Target, a CoA-binding domain-containing protein: MSILVNKFSKIIVQGFTGKEGSFHSKKMISYGTPIIGGVTPGKGGKTHLGKPVFNTVEEAVKKLNANVSIIFVPPMFAYDAIIESIDSGIKIIVCITEGIPISDMLKIKNYINFKKK

Starting antibody Fv: VH: DVQLQESGPSLVKPSQTLSLTCSVTGDVHKIHSVSWIRKFPGNRLEYMGYVNYKGRTRYNPSLKSRISITRDTSKNQYYLDLNSVTTEDTATYYCANLELEYWGQGTLVTVSA VL: DIVLTQSPATLSVTPGNSVSLSCRASQSLSYYLHWYQQKSHESPRLLIKYADERESGIPSRFRGRGRGTRFRLSINSVETEDFGMYFCQQLQQFPATFGGGTKLEIK

The predicted pose of the binder on its target:
């Protein structure tokens, strides 16, 4: 799968301080995946797994020049997390969250078509 | 620490619009998105919707045509409007952060002629 | 909408005894379920996140477990401050939904 993500990617994790975000980020960092920070609203300014935490994707893009986002937020919030990354200029979004409603994925697809030129 | 507090009228007549304000004080940087929840008599809780840090909203479909959630980021205030109320909208209304970790004290709103 | 069914509706217990509260979902939540306590005239208080993670400041006598459609909240050695309402809440699908609650009361 890693054709789109490589050692030069600048990767942030949305849902970084959550249970799944922490577990998988720790493993990815140990593997050498270039996780440079994370996003958990309300926890900006903290450090987690040795990486800076931001309140928003926009902040992470501005401060770290992030270009890839990995989504570990609960399914209920995955739609907004994906839209936030698109709006912040993230180039590649890897959605790990299971069980996202099909209707939300269709809305995301339509939003992407609306935004592209 | 962060505090959320609901304010608004405690009595609203049927067919009118219920308007509430959520004011955030203290560590306001901890709150980027606000949810509204209500508790009916009989202890039933209903999630109404939210507004996120970019102003995007999602509403419970049961309320979609009647509900509006807005914000004023310069005042750290969030607003709930519920149109065309009936006595079935009598409830205690809470604001909370999106993750439902920090809750306001709640305000009872009675809809009565 | 995902329906959460809590049982029993009322649970009478003598302080010092242990109890278990049930929450069942109409479809799989994986582990995306929270537990709240609400005492009279207070706001809901988050106890357990993501089925089994105690929120900061919550006593260790509270324990959540479950995955999929069946979840339980256990309270070991119930204390007098534990009486009140308990709600489960799902985060699998918008809108969030809550169970009907279990009232924990003194026997």
């Amino acid at each position: 799968m890693s054709i789109l993500v490589n050692k030069f990617s600048k990767i942030i994790v949305q849902g970084f301080t959550g249970k799944e975000g922490s577990f998988h980020s720790k493993k990815m960092i140990s593997y050498g995946t270039p996780i440079i920070g994370g996003v958990t609203p309300g926890k900006g300014g903290k450090t987690h797994l040795g990486k800076p935490v931001f309140n928003t994707v926009e902040e992470a893009v501005k401060k770290l020049n992030a270009n890839v986002s990995i989504i570990f937020v609960p399914p209920m919030f995955a739609y907004d997390a994906i839209i936030e990354s698109i709006d912040s200029g993230i180039k590649i979004i890897v959605c790990i969250t299971e069980g996202i409603p099909i209707s939300d994925m269709l809305k995301i697809k339509n939003y992407i078509n609306f935004k592209k030129k | 620490d962060v505090q959320l507090q609901e304010s608004g009228p405690s009595l609203v007549k049927p067919s009118q619009t219920l308007s509430l304000t959520c004011s955030v004080t203290g560590d306001v940087h901890k709150i980027h998105s606000v949810s509204w929840i209500r508790k009916f008599p009989g202890n039933r809780l209903e999630y109404m919707g939210y507004v996120n840090y970019k102003g995007r909203t999602r509403y419970n479909p049961s309320l979609k045509s009647r509900i509006s959630i807005t914000r004023d980021t310069s005042k750290n205030q969030y607003y709930l409007d519920l149109n065309s109320v009936t006595t079935e909208d009598t409830a205690t209304y809470y604001c909370a952060n999106l993750e439902l970790e920090y809750w306001g004290q709640g305000t009872l709103v009675t809809v009565s002629a | 909408d995902i329906v959460l069914t809590q049982s029993p509706a009322t649970l009478s217990v003598t302080p010092g005894n242990s109890v278990s509260l049930s929450c069942r979902a109409s479809q799989s939540l994986s582990y995306y379920l929270h537990w709240y306590q609400q005492k009279s005239h207070e706001s809901p208080r988050l106890l357990i996140k993501y089925a089994d993670e105690r929120e900061s400041g919550i006593p260790s006598r509270f324990r959540g477990r479950g995955r999929g459609t069946r979840f339980r909240l256990s309270i070991n050695s119930v204390e007098t401050e534990d009486f009140g309402m308990y709600f489960c809440q799902q985060l699998q699908q918008f809108p969030a939904t809550f169970g009907g609650g279990t009232k924990l009361e003194i026997k």

The site includes a nonpolar stretch (P74, P75, M76, F77), an acidic region (E58, D80, E84, D87), loops around P41 and N55, and the charged pair K19 and E20. Binder residues are marked HC (heavy chain) or LC (light chain) and numbered sequentially along each chain; unmarked residues are the target's. All structures and outcomes here come from computation, not from experiment.

Problem: The first trial makes two HC replacements, Y to F at position 50 and L to K at position 98. HC Y50 rests against D80 and hydrogen-bonds to it, while HC L98 touches F77. What happens?

Solution: The pair is predicted to be advantageous and becomes the working design. HC F50 contacts F77 and D80, HC K98 keeps the F77 contact and adds a salt bridge to D80, and HC N52 now hydrogen-bonds to D80. Lysine plausibly suits an aromatic ring beside an acid, though neither replacement is tested alone.

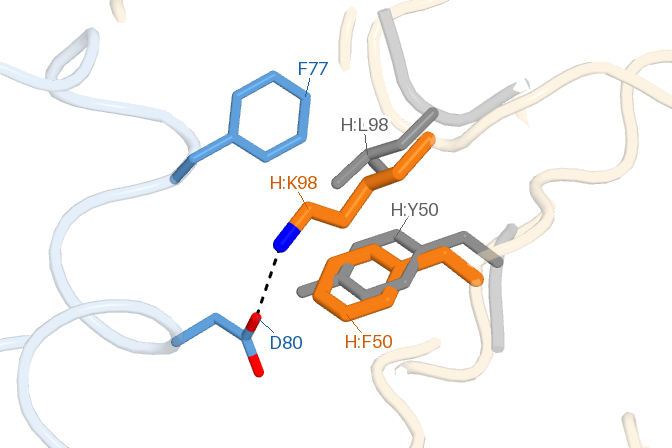
HC Y to F at position 50 and L to K at position 98 near F77 and D80, with old side chains gray, new ones orange and target residues blue. Each close-up shows one of several predicted models, with close polar atoms joined by dashes; the text follows the consensus of the predictions, so the two can differ.

Problem: HC H32 lies against N55, and LC Y32 against P74 and P75. What follows from HC H to P at position 32 together with LC Y to L at position 32?

Solution: This combination is predicted to be advantageous, and both replacements are carried forward. HC P32 meets P41 and T56, while LC L32 retains the proline contacts. HC H29 gains a backbone hydrogen bond with N55, and HC Y53 bonds to the E58 backbone. A better-seated HC loop may be responsible, but the credit cannot be divided.

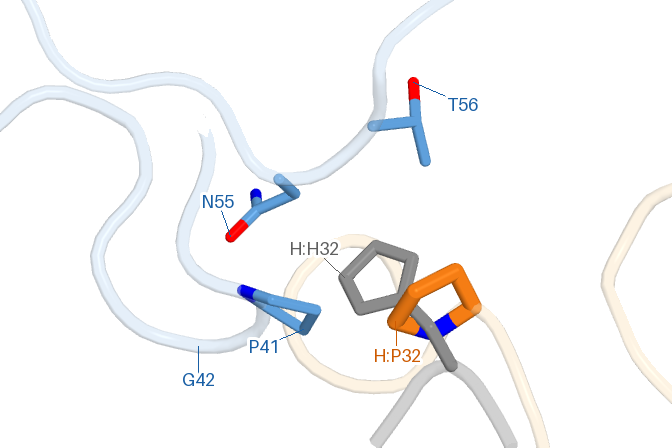
HC H to P at position 32, with P41, G42, N55 and T56.

Problem: LC Y31 touches K19 and E20 and hydrogen-bonds to the latter. How does Y to R at position 31 fare?

Solution: The replacement is predicted to be tolerated, with no clear change, so the working design stays. LC R31 sits near the like-charged K19, and LC D52 loses its salt bridge to that lysine. These contacts apparently count for little.

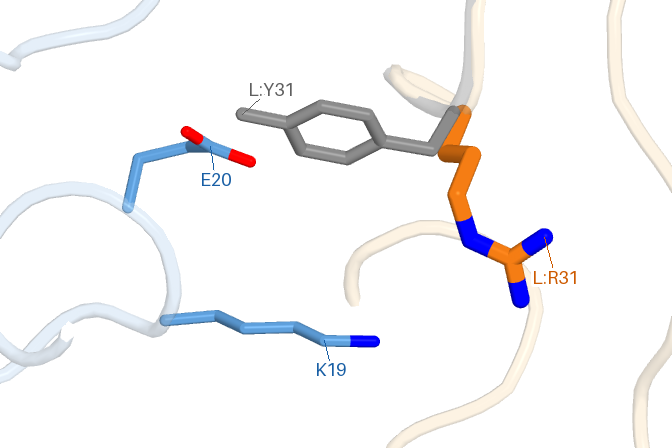
LC Y to R at position 31, with K19 and E20.

Problem: HC Y102 has no lasting contact with the target. Does Y to G at position 102 matter?

Solution: Glycine is predicted to be tolerated but brings no gain and is not kept. It makes no contact either, and LC Q92 loses a backbone hydrogen bond with M76. The ring seems dispensable for the interface.

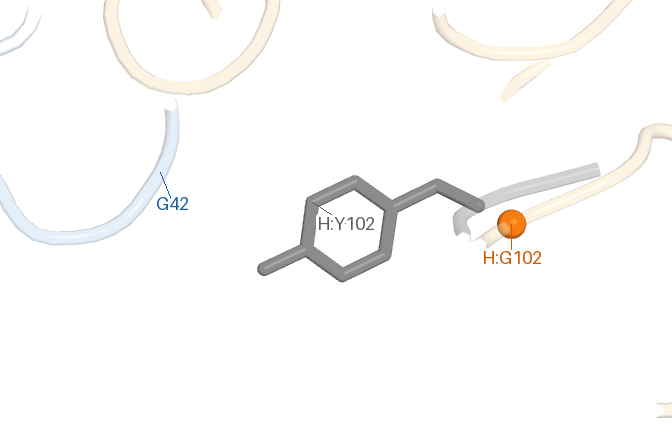
HC Y to G at position 102, with G42.

Problem: HC N52 hydrogen-bonds to D80. What comes of N to S at position 52?

Solution: Serine is predicted to be damaging and is dropped. It makes no steady contact, and HC Y53 loses its bond to the E58 backbone. The shorter side chain probably cannot reach D80.

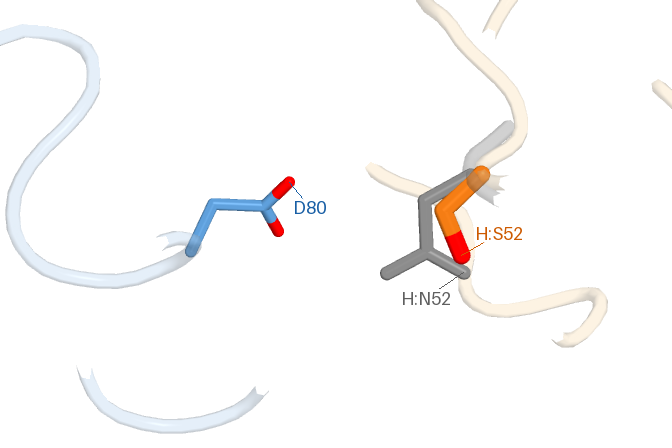
HC N to S at position 52, with D80.

Problem: HC Y53 lies against T56, E58 and E84, hydrogen-bonding to E84 and the E58 backbone. What is the effect of Y to D at position 53?

Solution: The change is predicted to be damaging, and tyrosine stays. HC D53 still touches T56 but lacks the hydrogen bonds and places a negative charge near E58 and E84. Repulsion and the missing ring probably both contribute.

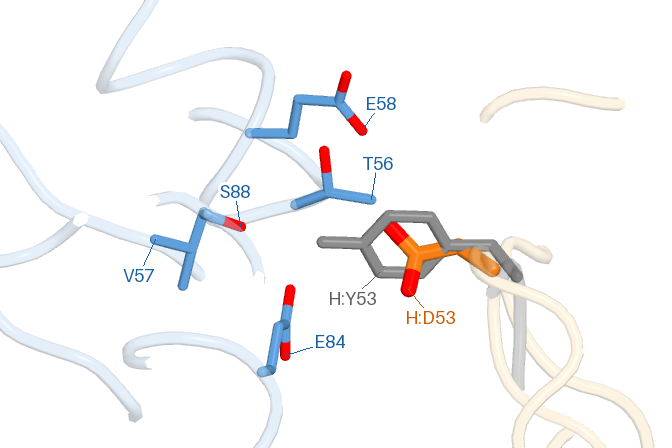
HC Y to D at position 53, with T56, V57, E58, E84 and S88.

Problem: LC Y31 contacts K19 and E20, and LC P95 grazes M76. What if LC Y to R at position 31 is combined with LC P to Q at position 95?

Solution: Together they are predicted to be tolerated, with no real difference, and neither is adopted. LC R31 again lies near K19, and LC Q95 has no steady partner. Gains elsewhere, such as HC F50 against F77, may offset losses such as LC A96 against M76.

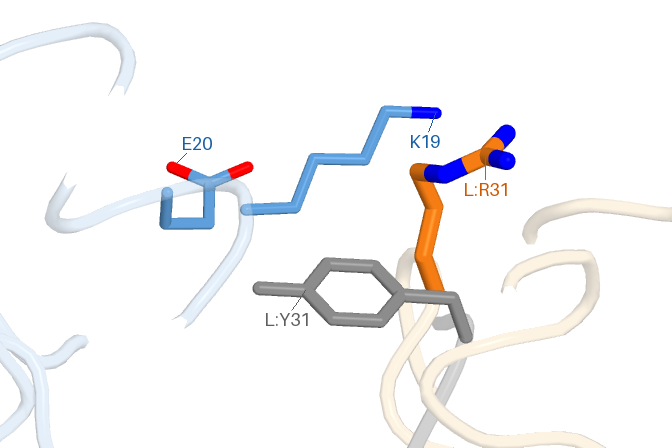
LC Y to R at position 31, with K19 and E20.

Problem: HC P32 sits against P41 and T56. What does P to M at position 32 do?

Solution: Methionine is predicted to be damaging, so proline remains. HC M32 touches P41 and N55 but not T56. Contacts from HC H29 to N55, HC K30 to G42 and HC Y53 to the E58 backbone disappear, suggesting that proline helps position its neighbours.

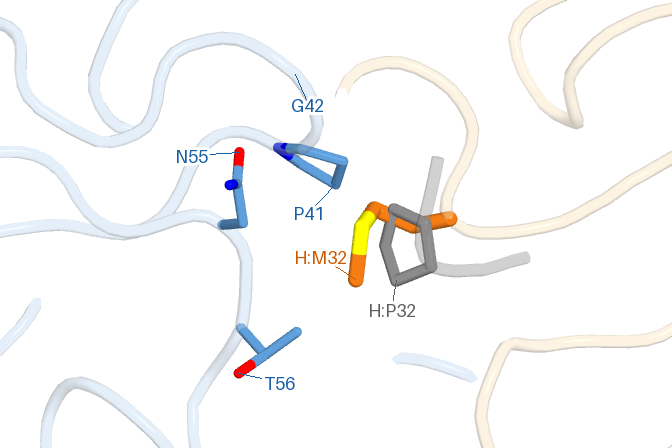
HC P to M at position 32, with P41, G42, N55 and T56.

Problem: HC Y53 engages T56, E58 and E84, while LC L32 covers P74 and P75. How does the design respond to HC Y to E at position 53 plus LC L to F at position 32?

Solution: This trial is predicted to be damaging and is set aside. LC F32 keeps the proline contacts, while HC E53 touches P41 and T56 and brings its charge close to E84. The acid is the likelier cause, given the aspartate result, but it is not isolated here.

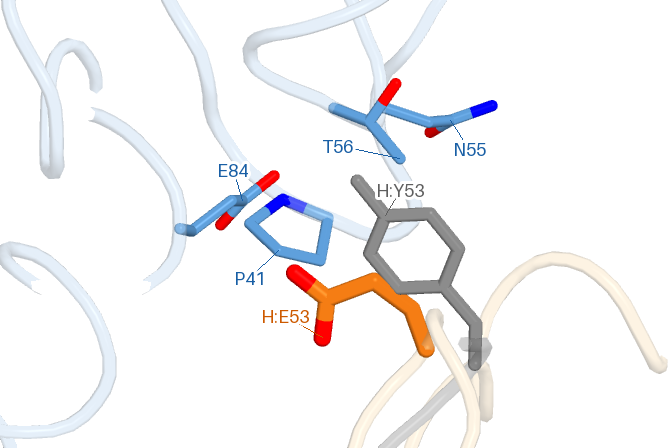
HC Y to E at position 53, with P41, N55, T56 and E84, and the old binder laid onto the new pose.

Problem: HC P32 contacts P41 and T56. What about P to G at position 32?

Solution: Glycine is predicted to be severely damaging and is rejected. It has no steady contact, HC H29 loses N55, and HC Y53 loses E58. Removing the ring probably both leaves a gap and loosens the loop.

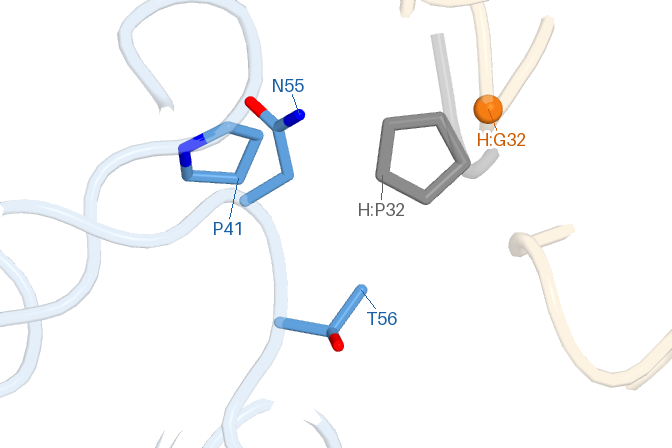
HC P to G at position 32, with P41, N55 and T56.

Problem: LC F94 leans on M76. What results from F to Q at position 94?

Solution: The replacement is predicted to be damaging and is not kept. LC Q94 touches M76 and hydrogen-bonds to its backbone, but LC L91 and LC Q92 lose their backbone bonds with it. An aromatic face may hold this methionine in place better than an amide does.

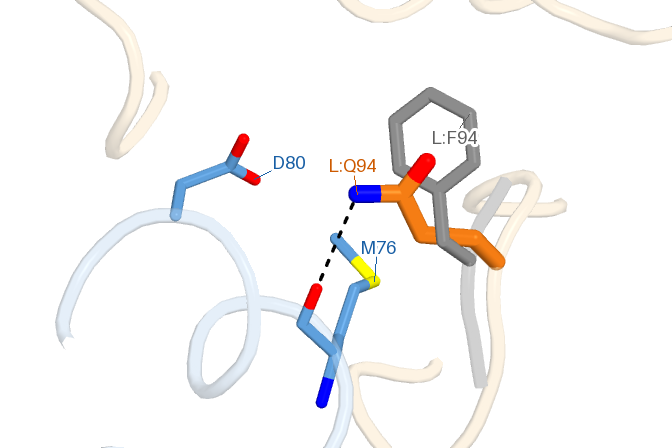
LC F to Q at position 94, with M76 and D80.

Problem: HC K54 forms a salt bridge with E58. How does K to Q at position 54 compare?

Solution: Glutamine is predicted to be tolerated, leaving things about level, and lysine stays. HC Q54 hydrogen-bonds to E58 and S88 and touches E84, which seems to compensate for the salt bridge.

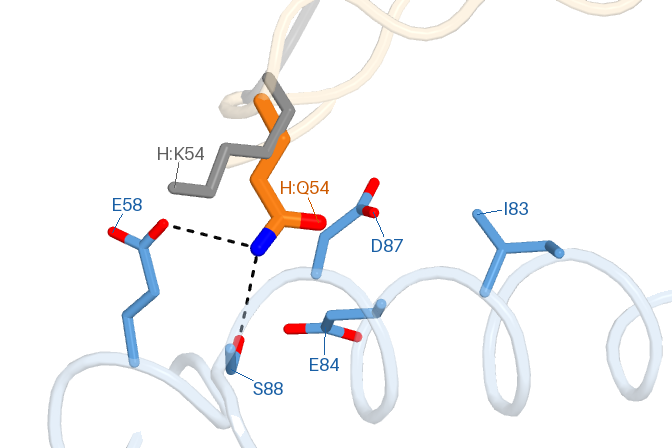
HC K to Q at position 54, with E58, I83, E84, D87 and S88.

Problem: HC Y53 contacts T56, E58 and E84. HC R58 touches Y79 and forms a salt bridge with D104, close to the like-charged K107. What follows from HC Y to R at position 53 with HC R to G at position 58?

Solution: The pair is predicted to be severely damaging and is discarded. Neither new residue holds a contact, and HC R56 loses Y111 while gaining a salt bridge to D80. Arginine finds no partner despite the nearby acids, though either replacement could drive the loss.

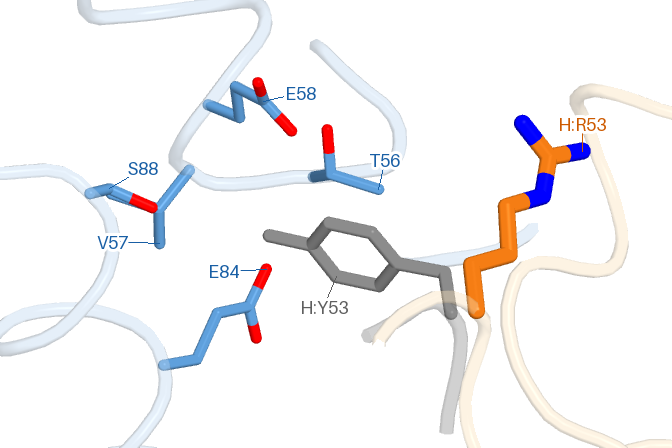
HC Y to R at position 53, with T56, V57, E58, E84 and S88.

Problem: LC F94 rests on M76. What happens with F to W at position 94?

Solution: Tryptophan is predicted to be advantageous and joins the working design. LC W94 keeps the M76 contact, and HC F50 settles against F77. The broader ring may cover methionine more fully, which would fit the poorer result with glutamine.

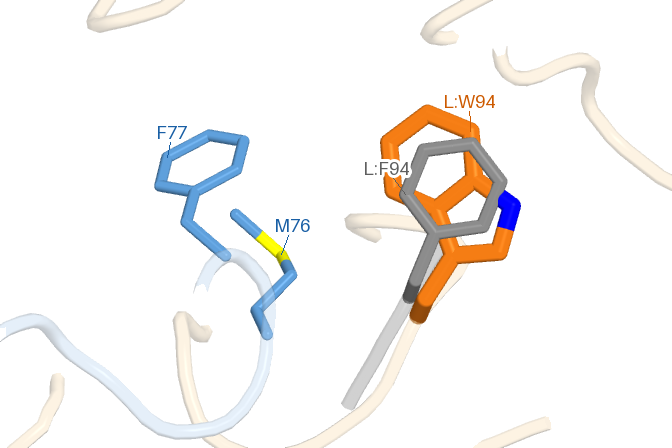
LC F to W at position 94, with M76 and F77.

Problem: HC K98 touches F77 and forms a salt bridge with D80, while HC Y102 has no steady partner. What is the effect of HC K to T at position 98 with HC Y to W at position 102?

Solution: These replacements are predicted to be damaging, and neither is kept. HC T98 retains F77 but lacks the salt bridge, and HC W102 reaches G42. The missing charge is a plausible cause, although the tryptophan could also contribute.

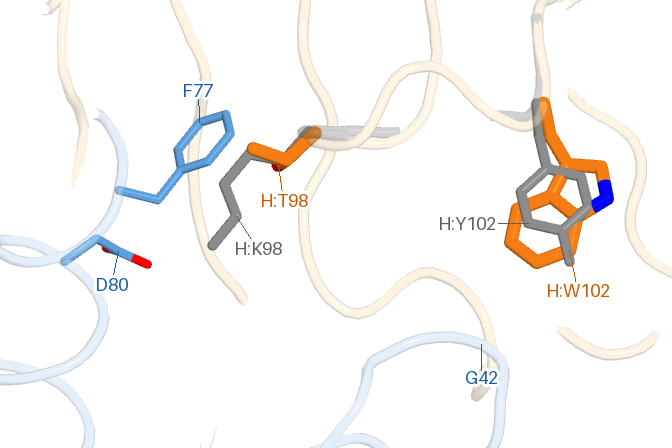
HC K to T at position 98 and Y to W at position 102, with G42, F77 and D80.

Problem: HC E99 only brushes P41, as LC P95 does M76. What comes of HC E to S at position 99 with LC P to W at position 95?

Solution: The combination is predicted to be severely damaging, so the working design stands. HC S99 skims F77, and LC W95 has no steady contact. HC K30 loses its backbone bond with G42, HC F50 loses F77, and LC L91 loses P74. The replaced residues' own contacts do not explain so large an effect; altered loop shape might.

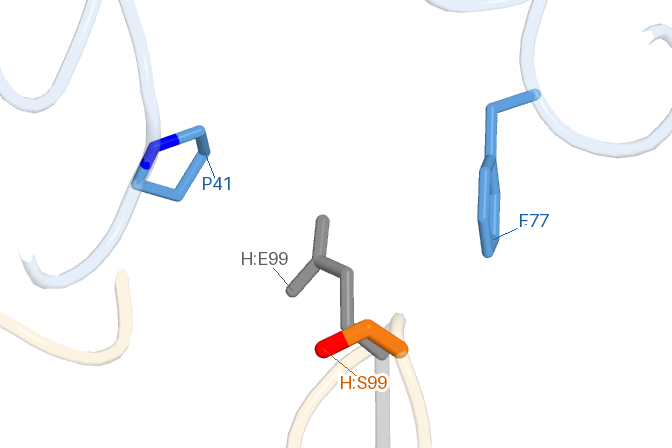
HC E to S at position 99, with P41 and F77.

Problem: HC P32 touches P41 and T56, and HC N52 hydrogen-bonds to D80. How do HC P to S at position 32 and HC N to P at position 52 fare together?

Solution: They are predicted to be severely damaging and are left out. HC S32 only grazes P41, N55 and T56, and HC P52 cannot donate a hydrogen bond to D80. HC Y53 also loses its bonds to E84 and the E58 backbone. Earlier single replacements suggest that both positions contribute.

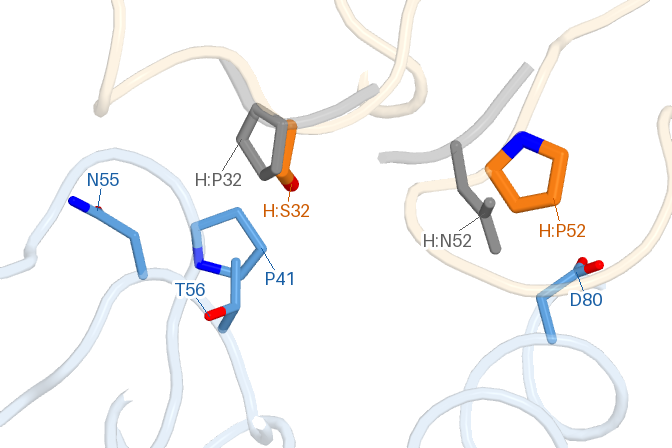
HC P to S at position 32 and N to P at position 52, with P41, N55, T56 and D80.

The best design overall, predicted to be far better than the start, is: VH: DVQLQESGPSLVKPSQTLSLTCSVTGDVHKIPSVSWIRKFPGNRLEYMGFVNYKGRTRYNPSLKSRISITRDTSKNQYYLDLNSVTTEDTATYYCANKELEYWGQGTLVTVSA VL: DIVLTQSPATLSVTPGNSVSLSCRASQSLSYLLHWYQQKSHESPRLLIKYADERESGIPSRFRGRGRGTRFRLSINSVETEDFGMYFCQQLQQWPATFGGGTKLEIK

It carries HC H to P at position 32, Y to F at position 50 and L to K at position 98, along with LC Y to L at position 32 and F to W at position 94.

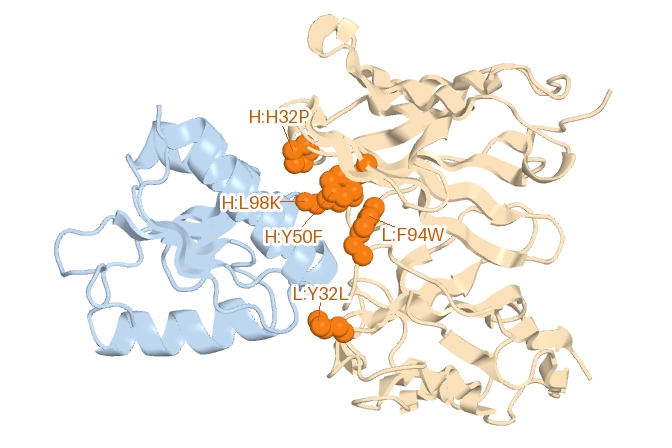
The whole final complex, with the target pale blue, the binder pale orange and side chains that differ from the start as orange spheres.

The predictions favor nonpolar cover for P74 through F77, especially a large aromatic at LC 94 against M76, supported by LC L32 and HC F50. At D80 they favor a hydrogen-bond donor with enough reach, HC N52, and probably the positive charge of HC K98. They also favor compact, rigid proline at HC 32 against P41 and T56, and tyrosine at HC 53 for both its ring and its hydrogen bonds. HC R56 and HC R58 pair with D87 and D104, though neither is tested alone.

There is latitude at LC 31, at HC 102 and, for glutamine, at HC 54. The predictions argue against acids at HC 53, glycine or methionine at HC 32, serine at HC 52 and glutamine at LC 94, and for caution in remodelling HC 99 and LC 95 together.